Researcher: The chemical problem here is a helical surface with two characters. Greasy side chains run along it, and charged and polar groups sit among them, so a binder has to bury oil without stranding charge. The target is 1257_t:CDS:1, a protein from the fungus Ambispora, and the binder is a 68-residue minibinder with three helices. Here are the two sequences.

Target: MSSLQELSAELGKAMNICMDKIIPKIPTNEISESVEDDNERMIDLQLHRYLEEDQEQPSQAIELQMHNYFQIAKQLQIKLERIVYHERNKDERALKDEIACLEQEVERKREVITKYTTLMQKWSREFIKLDEECDTPLPKFE

Starting binder: MDDDDVEVEIKEFIDNDDFKEGLKRLIKRYDRYDRVYEKLKGKDPEKAEMVEEMLEQLEELYYSIEDI

A model of the two together, with the target as the first chain:
């Protein structure tokens, strides 16, 4: 049960109602019984019949249906704007999550570097000790 | 507090191609109603403006879903 799907269907119905009020229906049995969703020929026929003139004045009925159409459209627009806003924030949040993962990886690599730097310093001190022992003559006597 | 409701609607929109197709079918009718507008424009400007406003709103809705 989808509120977006229901609003879309209601918008289509409201639009058809508005168009029926704007262009009066043809009061004949000439209506083709095609159940085509588009009804292109019906709209074209209604348009050609417009030359018979709109016998009724607009009016409040048309404005009421227009308000209904725009209210449904605004409800849809608000829901779509919330979705767009959430998708934009989702992209930003995904990038922030990736940055956090990369920062963790950098920290882990820094820990490895620190370990090996400490080890190299230890080996360097051992090398300096050995080099100093080689320059210092061993006791020969004794 | 409606954070769960927002996520449900977003998932519904992302996974529900029927909604997008329904709205695209309404926009597909744009050419027919644009022809209505063009013929009304010279004969009944008030009704032509009503049709134009409806078409502009429909166009805005289409562009909203096209970006998503």
């Amino acid at each position: 049960m989808s509120s977006l799907q229901e609003l879309s269907a209601e918008l289509g119905k409201a639009m058809n109602i508005c168009m029926d009020k704007i262009i009066p229906k043809i009061p004949t049995n000439e209506i083709s019984e095609s159940v085509e969703d588009d009804n292109e020929r019906m709209i074209d026929l209604q348009l050609h019949r417009y030359l018979e003139e709109d016998q009724e004045q607009p009016s409040q009925a048309i404005e009421l249906q227009m308000h209904n159409y725009f209210q449904i459209a605004k409800q849809l627009q608000i829901k779509l704007e919330r979705i767009v806003y959430h998708e934009r924030n989702k992209d930003e949040r995904a990038l922030k999550d990736e940055i956090a993962c990369l920062e963790q990886e950098v920290e882990r690599k820094r820990e490895v570097i620190t370990k090996y730097t400490t080890l190299m310093q230890k080996w360097s001190r051992e090398f300096i000790k050995l080099d100093e022992e080689c320059d210092t003559p061993l006791p020969k006597f004794e | 507090m409606d954070d769960d409701d927002v996520e449900v609607e977003i998932k519904e929109f992302i996974d529900n191609d029927d909604f997008k197709e329904g709205l695209k079918r309404l926009i597909k009718r744009y050419d027919r109603y644009d022809r209505v507008y063009e013929k009304l424009k010279g004969k009944d400007p008030e009704k032509a403006e009503m049709v134009e406003e409806m078409l502009e709103q429909l166009e805005e809705l289409y562009y909203s879903i096209e970006d998503i």

Modeller: One caution first: every structure and every outcome we discuss is a computer prediction, and none of it is a laboratory measurement.

Researcher: Then trial 1 is E9A+L23V, made on the starting design. Binder E9 is in helix 1 and L23 is in helix 2. What happens?

Modeller: Predicted affinity decreases sharply, so the start remains the running best. Before the change, E9 forms a salt bridge with target K79 and lies against it, while L23 only grazes target S8 and L11. Alanine has no charge to offer K79, which probably accounts for much of the loss, though the pair is not separated. The variant's pose is too uncertain to read new contacts from.

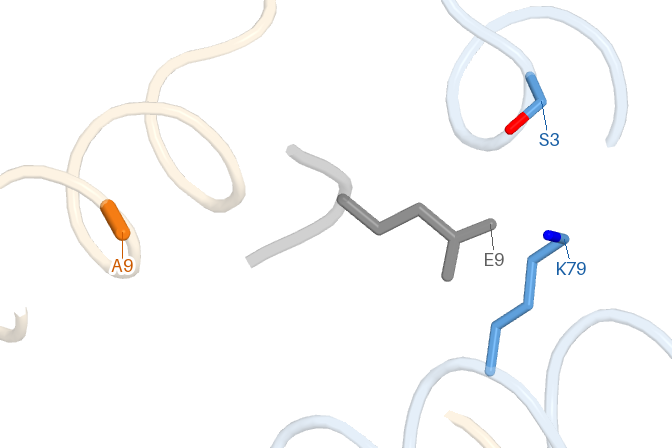
Close-up of E9A, with the variant laid onto the earlier design's pose: old side chain gray, new one orange, target residues S3 and K79 blue. Only one of the repeated predictions is pictured each time, with dashes for its possible hydrogen bonds; only those that persist from model to model count as bonds in the text.

Researcher: Trial 2 moves to the far end of helix 3, with S64V+D67Q. What does each residue do there?

Modeller: This one scores above the start and becomes the running best. S64 has only slight contact with target L80 and V84; V64 rests against L80 and E81. D67 has no lasting contact, whereas Q67 lies against target V84 and hydrogen-bonds to R88. A likely reason is that valine offers L80 a greasier surface and glutamine, longer than aspartate, can reach R88. The two arrive together, so the gain belongs to the pair.

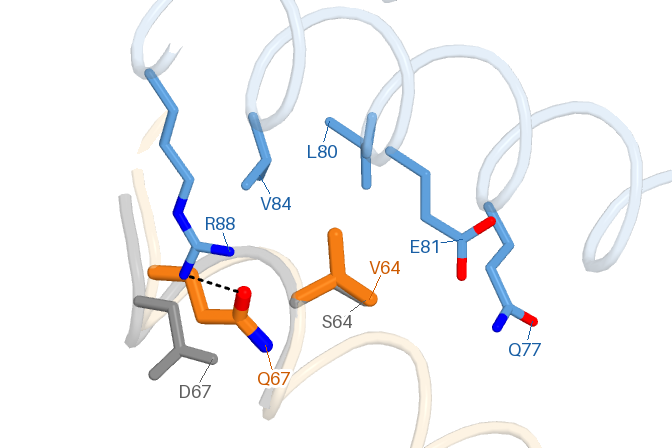
Close-up of S64V and D67Q with target residues Q77, L80, E81, V84 and R88.

Researcher: Both are carried forward, then. Trial 3 is Q57P+E60K, in the middle of helix 3. Q57 looks busy in the model. Does it matter?

Modeller: Predicted affinity is essentially unchanged, and the running best stays. Q57 sits against target Y69, F70 and A73 and hydrogen-bonds to K74 and Q77. P57 keeps only Y69 and F70, since proline's side chain has no polar group to hydrogen-bond with. E60 merely brushes target Q77, while K60 settles against it. The contacts alone don't explain why losing those hydrogen bonds costs so little.

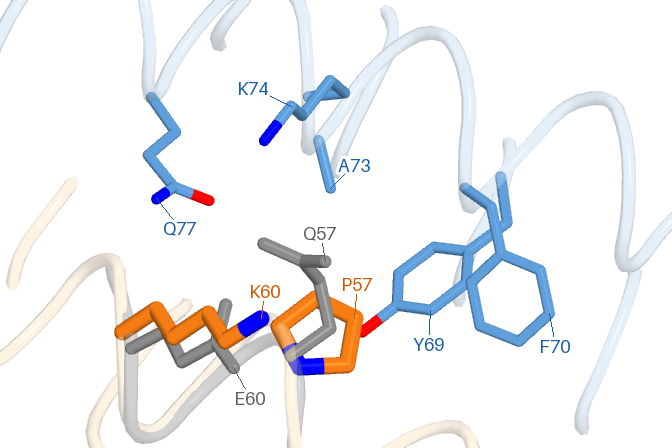
Close-up of Q57P and E60K with target residues Y69, F70, A73, K74 and Q77.

Researcher: Trial 4 returns to that position with Q57A, joined by I68L at the binder's C-terminal end. Same question.

Modeller: No real change in predicted affinity, so nothing is carried forward. A57 again holds Y69 and F70 but loses A73 and both hydrogen bonds. L68 touches the same target residues as I68 did, I83 and V84. Leucine and isoleucine are equally greasy and the same size, which fits that half of the result. At 57, contact with the two aromatic rings is what all three side chains share.

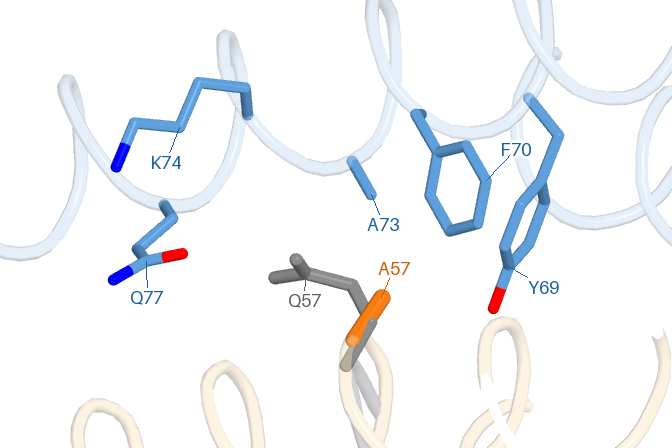
Close-up of Q57A with target residues Y69, F70, A73, K74 and Q77.

Researcher: Trial 5 is in helix 2: L23I+R32S. Serine is much shorter than arginine and carries no charge. How does that fare?

Modeller: It ranks level with the running best, which stands. In the current model R32 lies against target I43, and S32 has only fleeting contact with E40 and I43. I23 just touches S8, where L23 lightly touched S8, L76 and L80. Neither original residue has a large share of the interface, which may be why the prediction hardly moves.

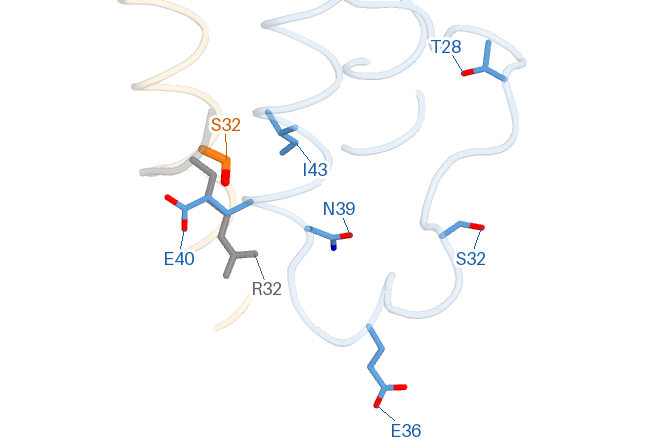
Close-up of R32S with target residues T28, S32, E36, N39, E40 and I43.

Researcher: Trial 6 is F19L+R29K, also in helix 2. One swaps an aromatic ring for a smaller greasy chain, and the other keeps a positive charge. What is the result?

Modeller: About even, and the running best is kept. F19 rests against target L4, Q5 and S8, while L19 keeps only Q5. R29 lightly touches M15 and N16, and K29 makes no lasting contact in this model. Leucine is still hydrophobic and lysine still positive, so the character of both positions survives, a plausible reason for the small effect.

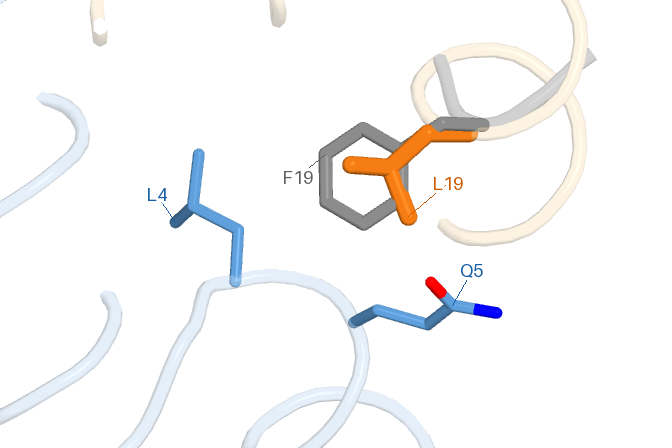
Close-up of F19L, with the old binder laid onto the new pose, and target residues L4 and Q5.

Researcher: Trial 7 is M1W+M50N. M1 is in the loose N-terminal stretch and M50 is in helix 3. What does the model say?

Modeller: A large predicted loss; the running best is unchanged. M50 sits among target I22, I62 and M66, all hydrophobic. N50 only grazes L51, and the whole binder adopts a different pose. M1 brushes R82 beforehand, and W1 has no lasting contact. Asparagine is polar and a poor match for that greasy pocket, so it is the likelier culprit, though no variant tests it alone.

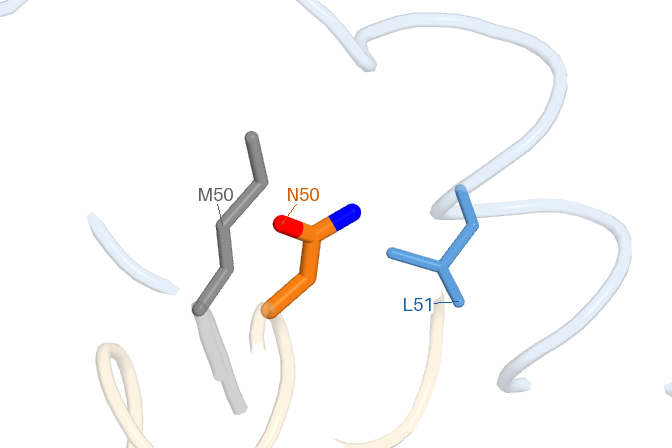
Close-up of M50N, with the old binder laid onto the new pose, and target residue L51.

Researcher: Trial 8 pairs V36M in helix 2 with K47T at the start of helix 3. What do those residues do before and after?

Modeller: Predicted affinity holds steady, and neither substitution is kept. V36 slightly touches target I23 and I43; M36, a longer chain, lies against I26 and L47. K47 hydrogen-bonds to the backbone of I22 and to Y50, and rests on I22. T47 keeps the Y50 hydrogen bond but moves to I23. Elsewhere, binder K39 gains a salt bridge with E40, while M50 loses I62, V51 loses I22 and Q57 loses its hydrogen bond to K74. Gains and losses may offset one another, but the model can't apportion them.

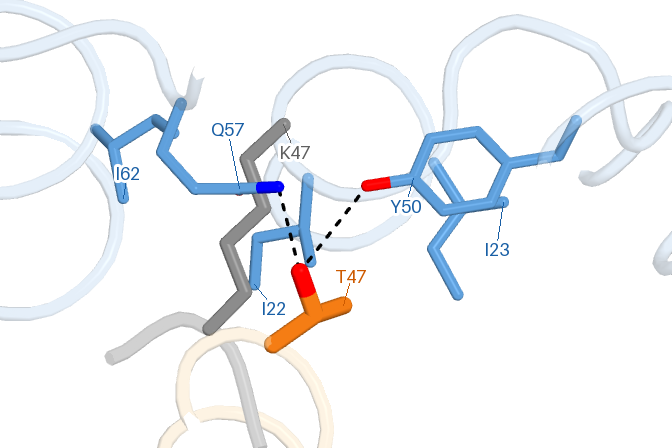
Close-up of K47T with target residues I22, I23, Y50, Q57 and I62.

Researcher: Trial 9 is G22E+R29K. Glycine 22 has no side chain to speak of, and R29K is back with a different partner. Does the pair behave differently?

Modeller: Yes: this is a predicted gain, and the pair becomes part of the running best, alongside V64 and Q67. G22 has no lasting contact, whereas E22 lies against target S8 and A9. K29 now sits against G12 and N16, where R29 only skimmed M15 and N16. Binder E9 also regains contact with K79 and adds I83, and E12 reaches S3, while E7 loses H86 and Q57 loses its K74 hydrogen bond. Probably the added side chain at 22 helps by filling space that glycine leaves empty. R29K came out level beside F19L, but that doesn't isolate either partner here.

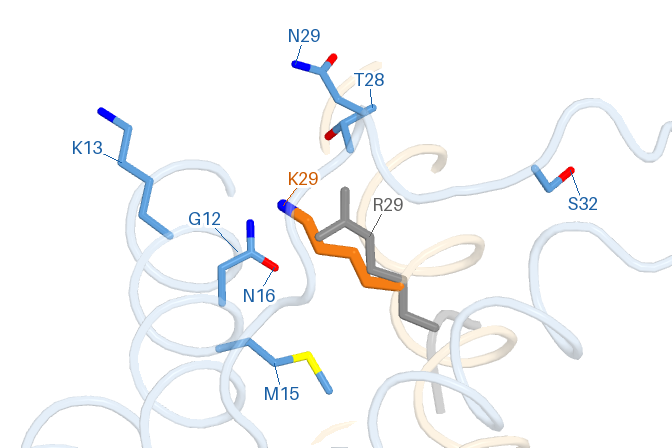
Close-up of R29K with target residues G12, K13, M15, N16, T28, N29 and S32.

Researcher: Trial 10 is E53M+E60R, both in helix 3. Target F70 is close to 53. Does a greasy side chain change the ranking?

Modeller: Not noticeably; the running best stays. E53 just touches M66 and F70, and M53 makes firmer contact with F70, as a hydrophobic chain beside an aromatic ring might. E60 grazes Q77, and R60 loses even that. The added contact brings no predicted benefit in this pairing.

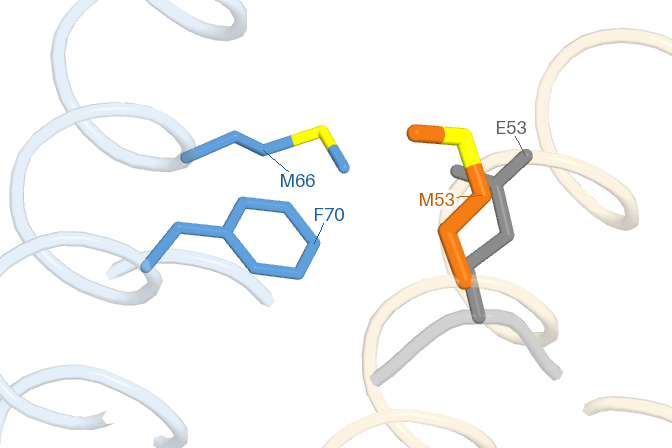
Close-up of E53M with target residues M66 and F70.

Researcher: Trial 11 keeps E60R but pairs it with E46I, at the start of helix 3. What does isoleucine find there?

Modeller: It finds target P58, yet the design scores on a par with the running best and isn't adopted. E46 has no lasting contact beforehand. Two hydrophobic side chains meeting is reasonable chemistry, but this meeting appears too minor to shift the prediction. R60 is again without a stable partner.

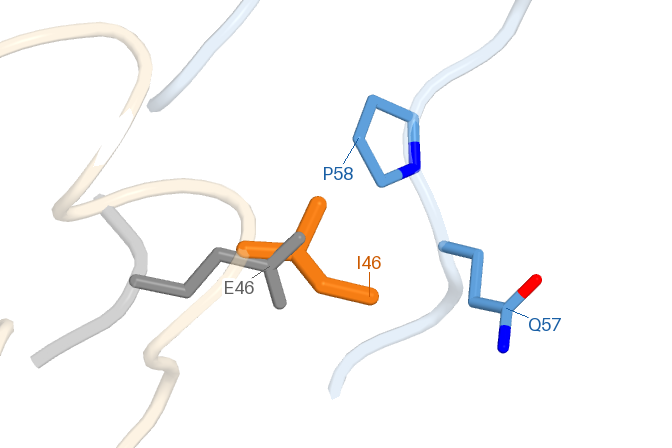
Close-up of E46I with target residues Q57 and P58.

Researcher: Trial 12 pairs E60R with R32K. After serine at 32, what does lysine do?

Modeller: Predicted affinity stays flat, and the running best is retained. R32 lightly touches target N39 and I43, while K32 rests against I43. Charge is preserved, which could explain the indifference, except that uncharged serine was tolerated too. The simpler inference is that position 32 contributes little. R60 still makes no lasting contact.

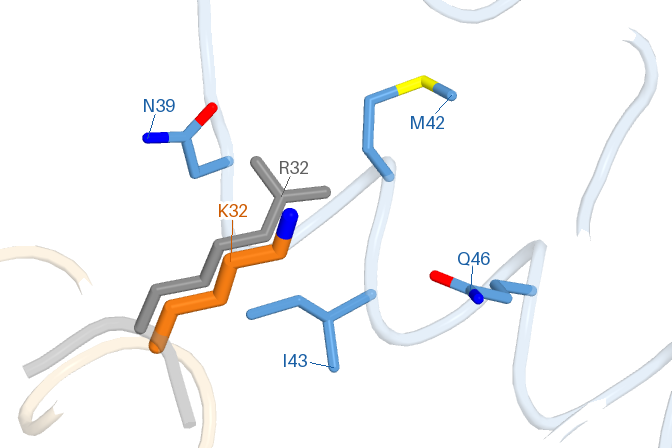
Close-up of R32K with target residues N39, M42, I43 and Q46.

Researcher: Trial 13 is N16D+D18E, where helix 1 gives way to helix 2. Both sit near target Q5. What changes?

Modeller: Very little: the ranking is level and the running best stands. N16 and D16 each touch Q5 only lightly, and D18 and E18 both lie against it. Glutamate has the same charge as aspartate and is just one carbon longer, so a similar result is unsurprising.

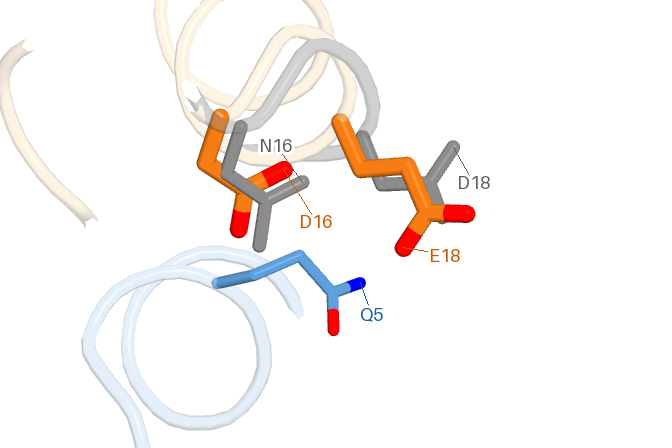
Close-up of D18E and N16D with target residue Q5.

Researcher: Trial 14 brings back F19L, now with L61I in helix 3. Do these greasy swaps matter together?

Modeller: They leave predicted affinity where it was, so neither is carried forward. L19 holds target L4 and Q5 but gives up S8. L61 sits against L76 and Q77, while I61 sits against A73 and L76. K29 trades its contact with G12's side for a hydrogen bond to G12's backbone, and N16 gains one to Q5. Both positions stay hydrophobic, which is probably what counts.

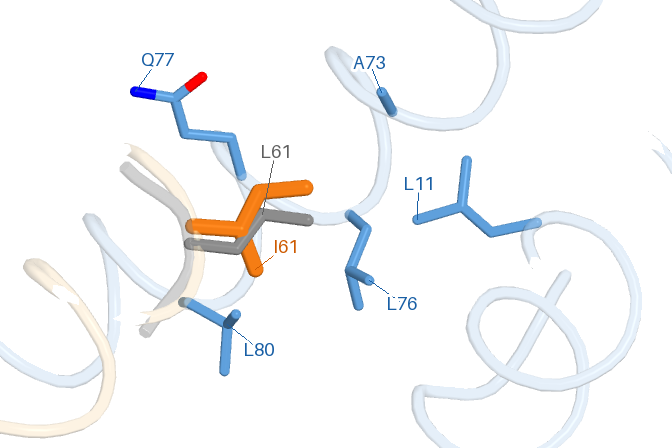
Close-up of L61I with target residues L11, A73, L76, Q77 and L80.

Researcher: Trial 15 has L61I again, this time with V8E in helix 1. Does a new negative charge at 8 do anything?

Modeller: Nothing visible: the prediction is a tie, and the running best remains. Neither V8 nor E8 has a lasting contact with the target, so a small effect is to be expected. I61 keeps L76 and Q77 and adds A73.

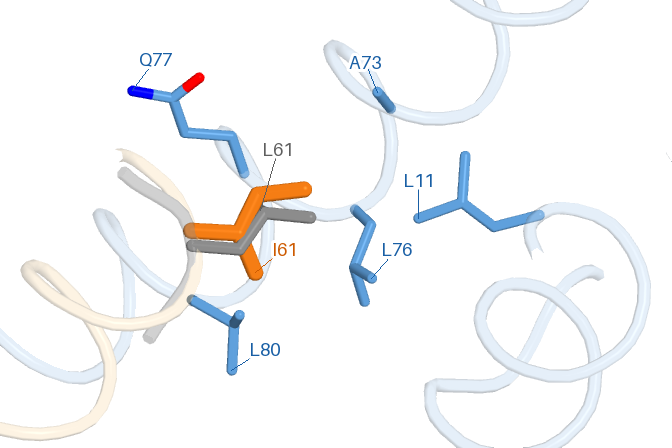
Close-up of L61I, here from the pairing with V8E, with target residues L11, A73, L76, Q77 and L80.

Researcher: Trial 16 touches two residues already carried forward: K29Q+V64I. Does either have room to improve?

Modeller: Not by this prediction, which puts the variant level with the running best. K29 lies against target G12 and N16. Q29 hydrogen-bonds to N16 and to the backbone of G12, and rests against G12 and M15. V64 contacts L80 and E81, and the larger I64 adds Q77. Around them, L55 gains M15, L58 gains L11 and M54 loses M15. The extra contacts earn no predicted advantage, and the contacts don't say why.

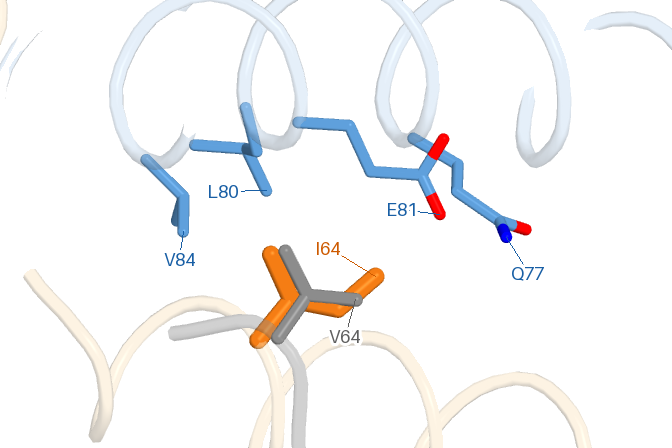
Close-up of V64I with target residues Q77, L80, E81 and V84.

Researcher: Trial 17 is M1I+D18E. One is at the loose N-terminus and the other is beside target Q5. Any effect?

Modeller: None to speak of; the running best is not displaced. M1 and I1 both lack a lasting contact, and E18 rests against Q5 just as D18 does. With the charge at 18 kept and position 1 away from the interface, there is little to change.

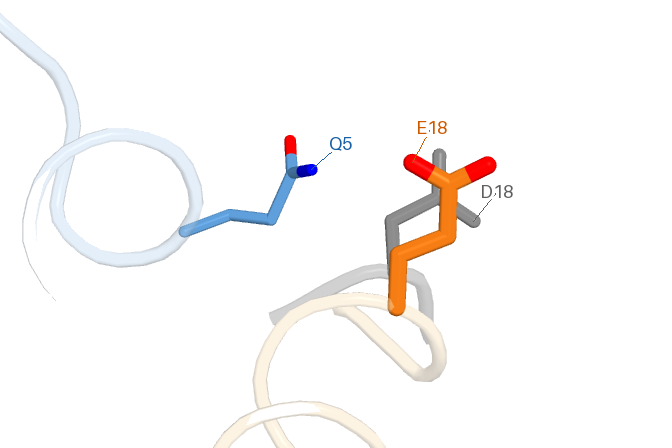
Close-up of D18E, here from the pairing with M1I, with target residue Q5.

Researcher: So which design is the best overall?

Modeller: It is the one from trial 9, the start plus S64V+D67Q+G22E+R29K. Its predicted affinity is far above the starting design's, and its modelled interface is confident.

Best design: MDDDDVEVEIKEFIDNDDFKEELKRLIKKYDRYDRVYEKLKGKDPEKAEMVEEMLEQLEELYYVIEQI

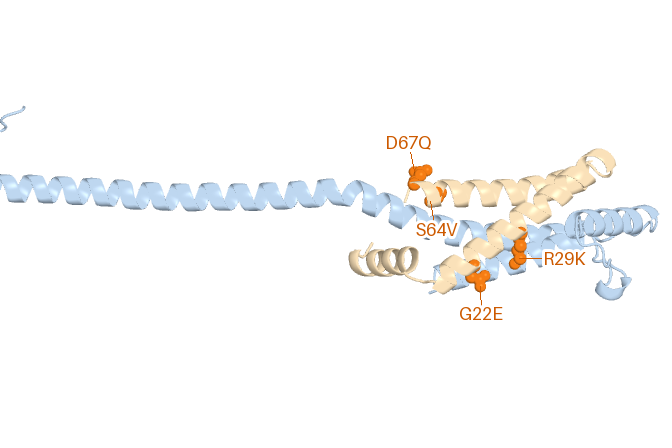
The whole final complex, target pale blue and binder pale orange, with the side chains that differ from the start as orange spheres.

Researcher: What, then, does this target want from a binder?

Modeller: The predictions favor a hydrophobic core with charges placed to match. In the best model, binder I10, F13, V64, I65 and I68 cover the stretch around target L80, I83 and V84, while Y33, V51, M54 and L58 gather around M15 and M19. Most of those were never varied, so their importance is read from contacts alone. M50 wants to stay greasy among I22, I62 and M66, since the pair containing M50N falls far.

Researcher: And the charges?

Modeller: A negative side chain at 9 is favored opposite K79, because the pair that removes it also falls far. K39 forms salt bridges with E40 and D44 in the best model, though it is never varied. At the end of helix 3, valine at 64 with glutamine at 67 is favored over serine with aspartate, and isoleucine at 64 does as well as valine. Glutamate at 22 with lysine at 29 is favored over glycine with arginine, and glutamine at 29 is tolerated. In each of those gains the credit stays with the pair.

Researcher: Where is there freedom, and what should be avoided?

Modeller: Positions 32, 57 and 60 accept quite different side chains at little predicted cost, and 19 and 61 accept another hydrophobic one. What the predictions advise against is putting a polar residue into the pocket around 50 or stripping the charge from 9. They also suggest not counting on an extra contact at the edge, as at 46 or 53, to raise predicted affinity by itself.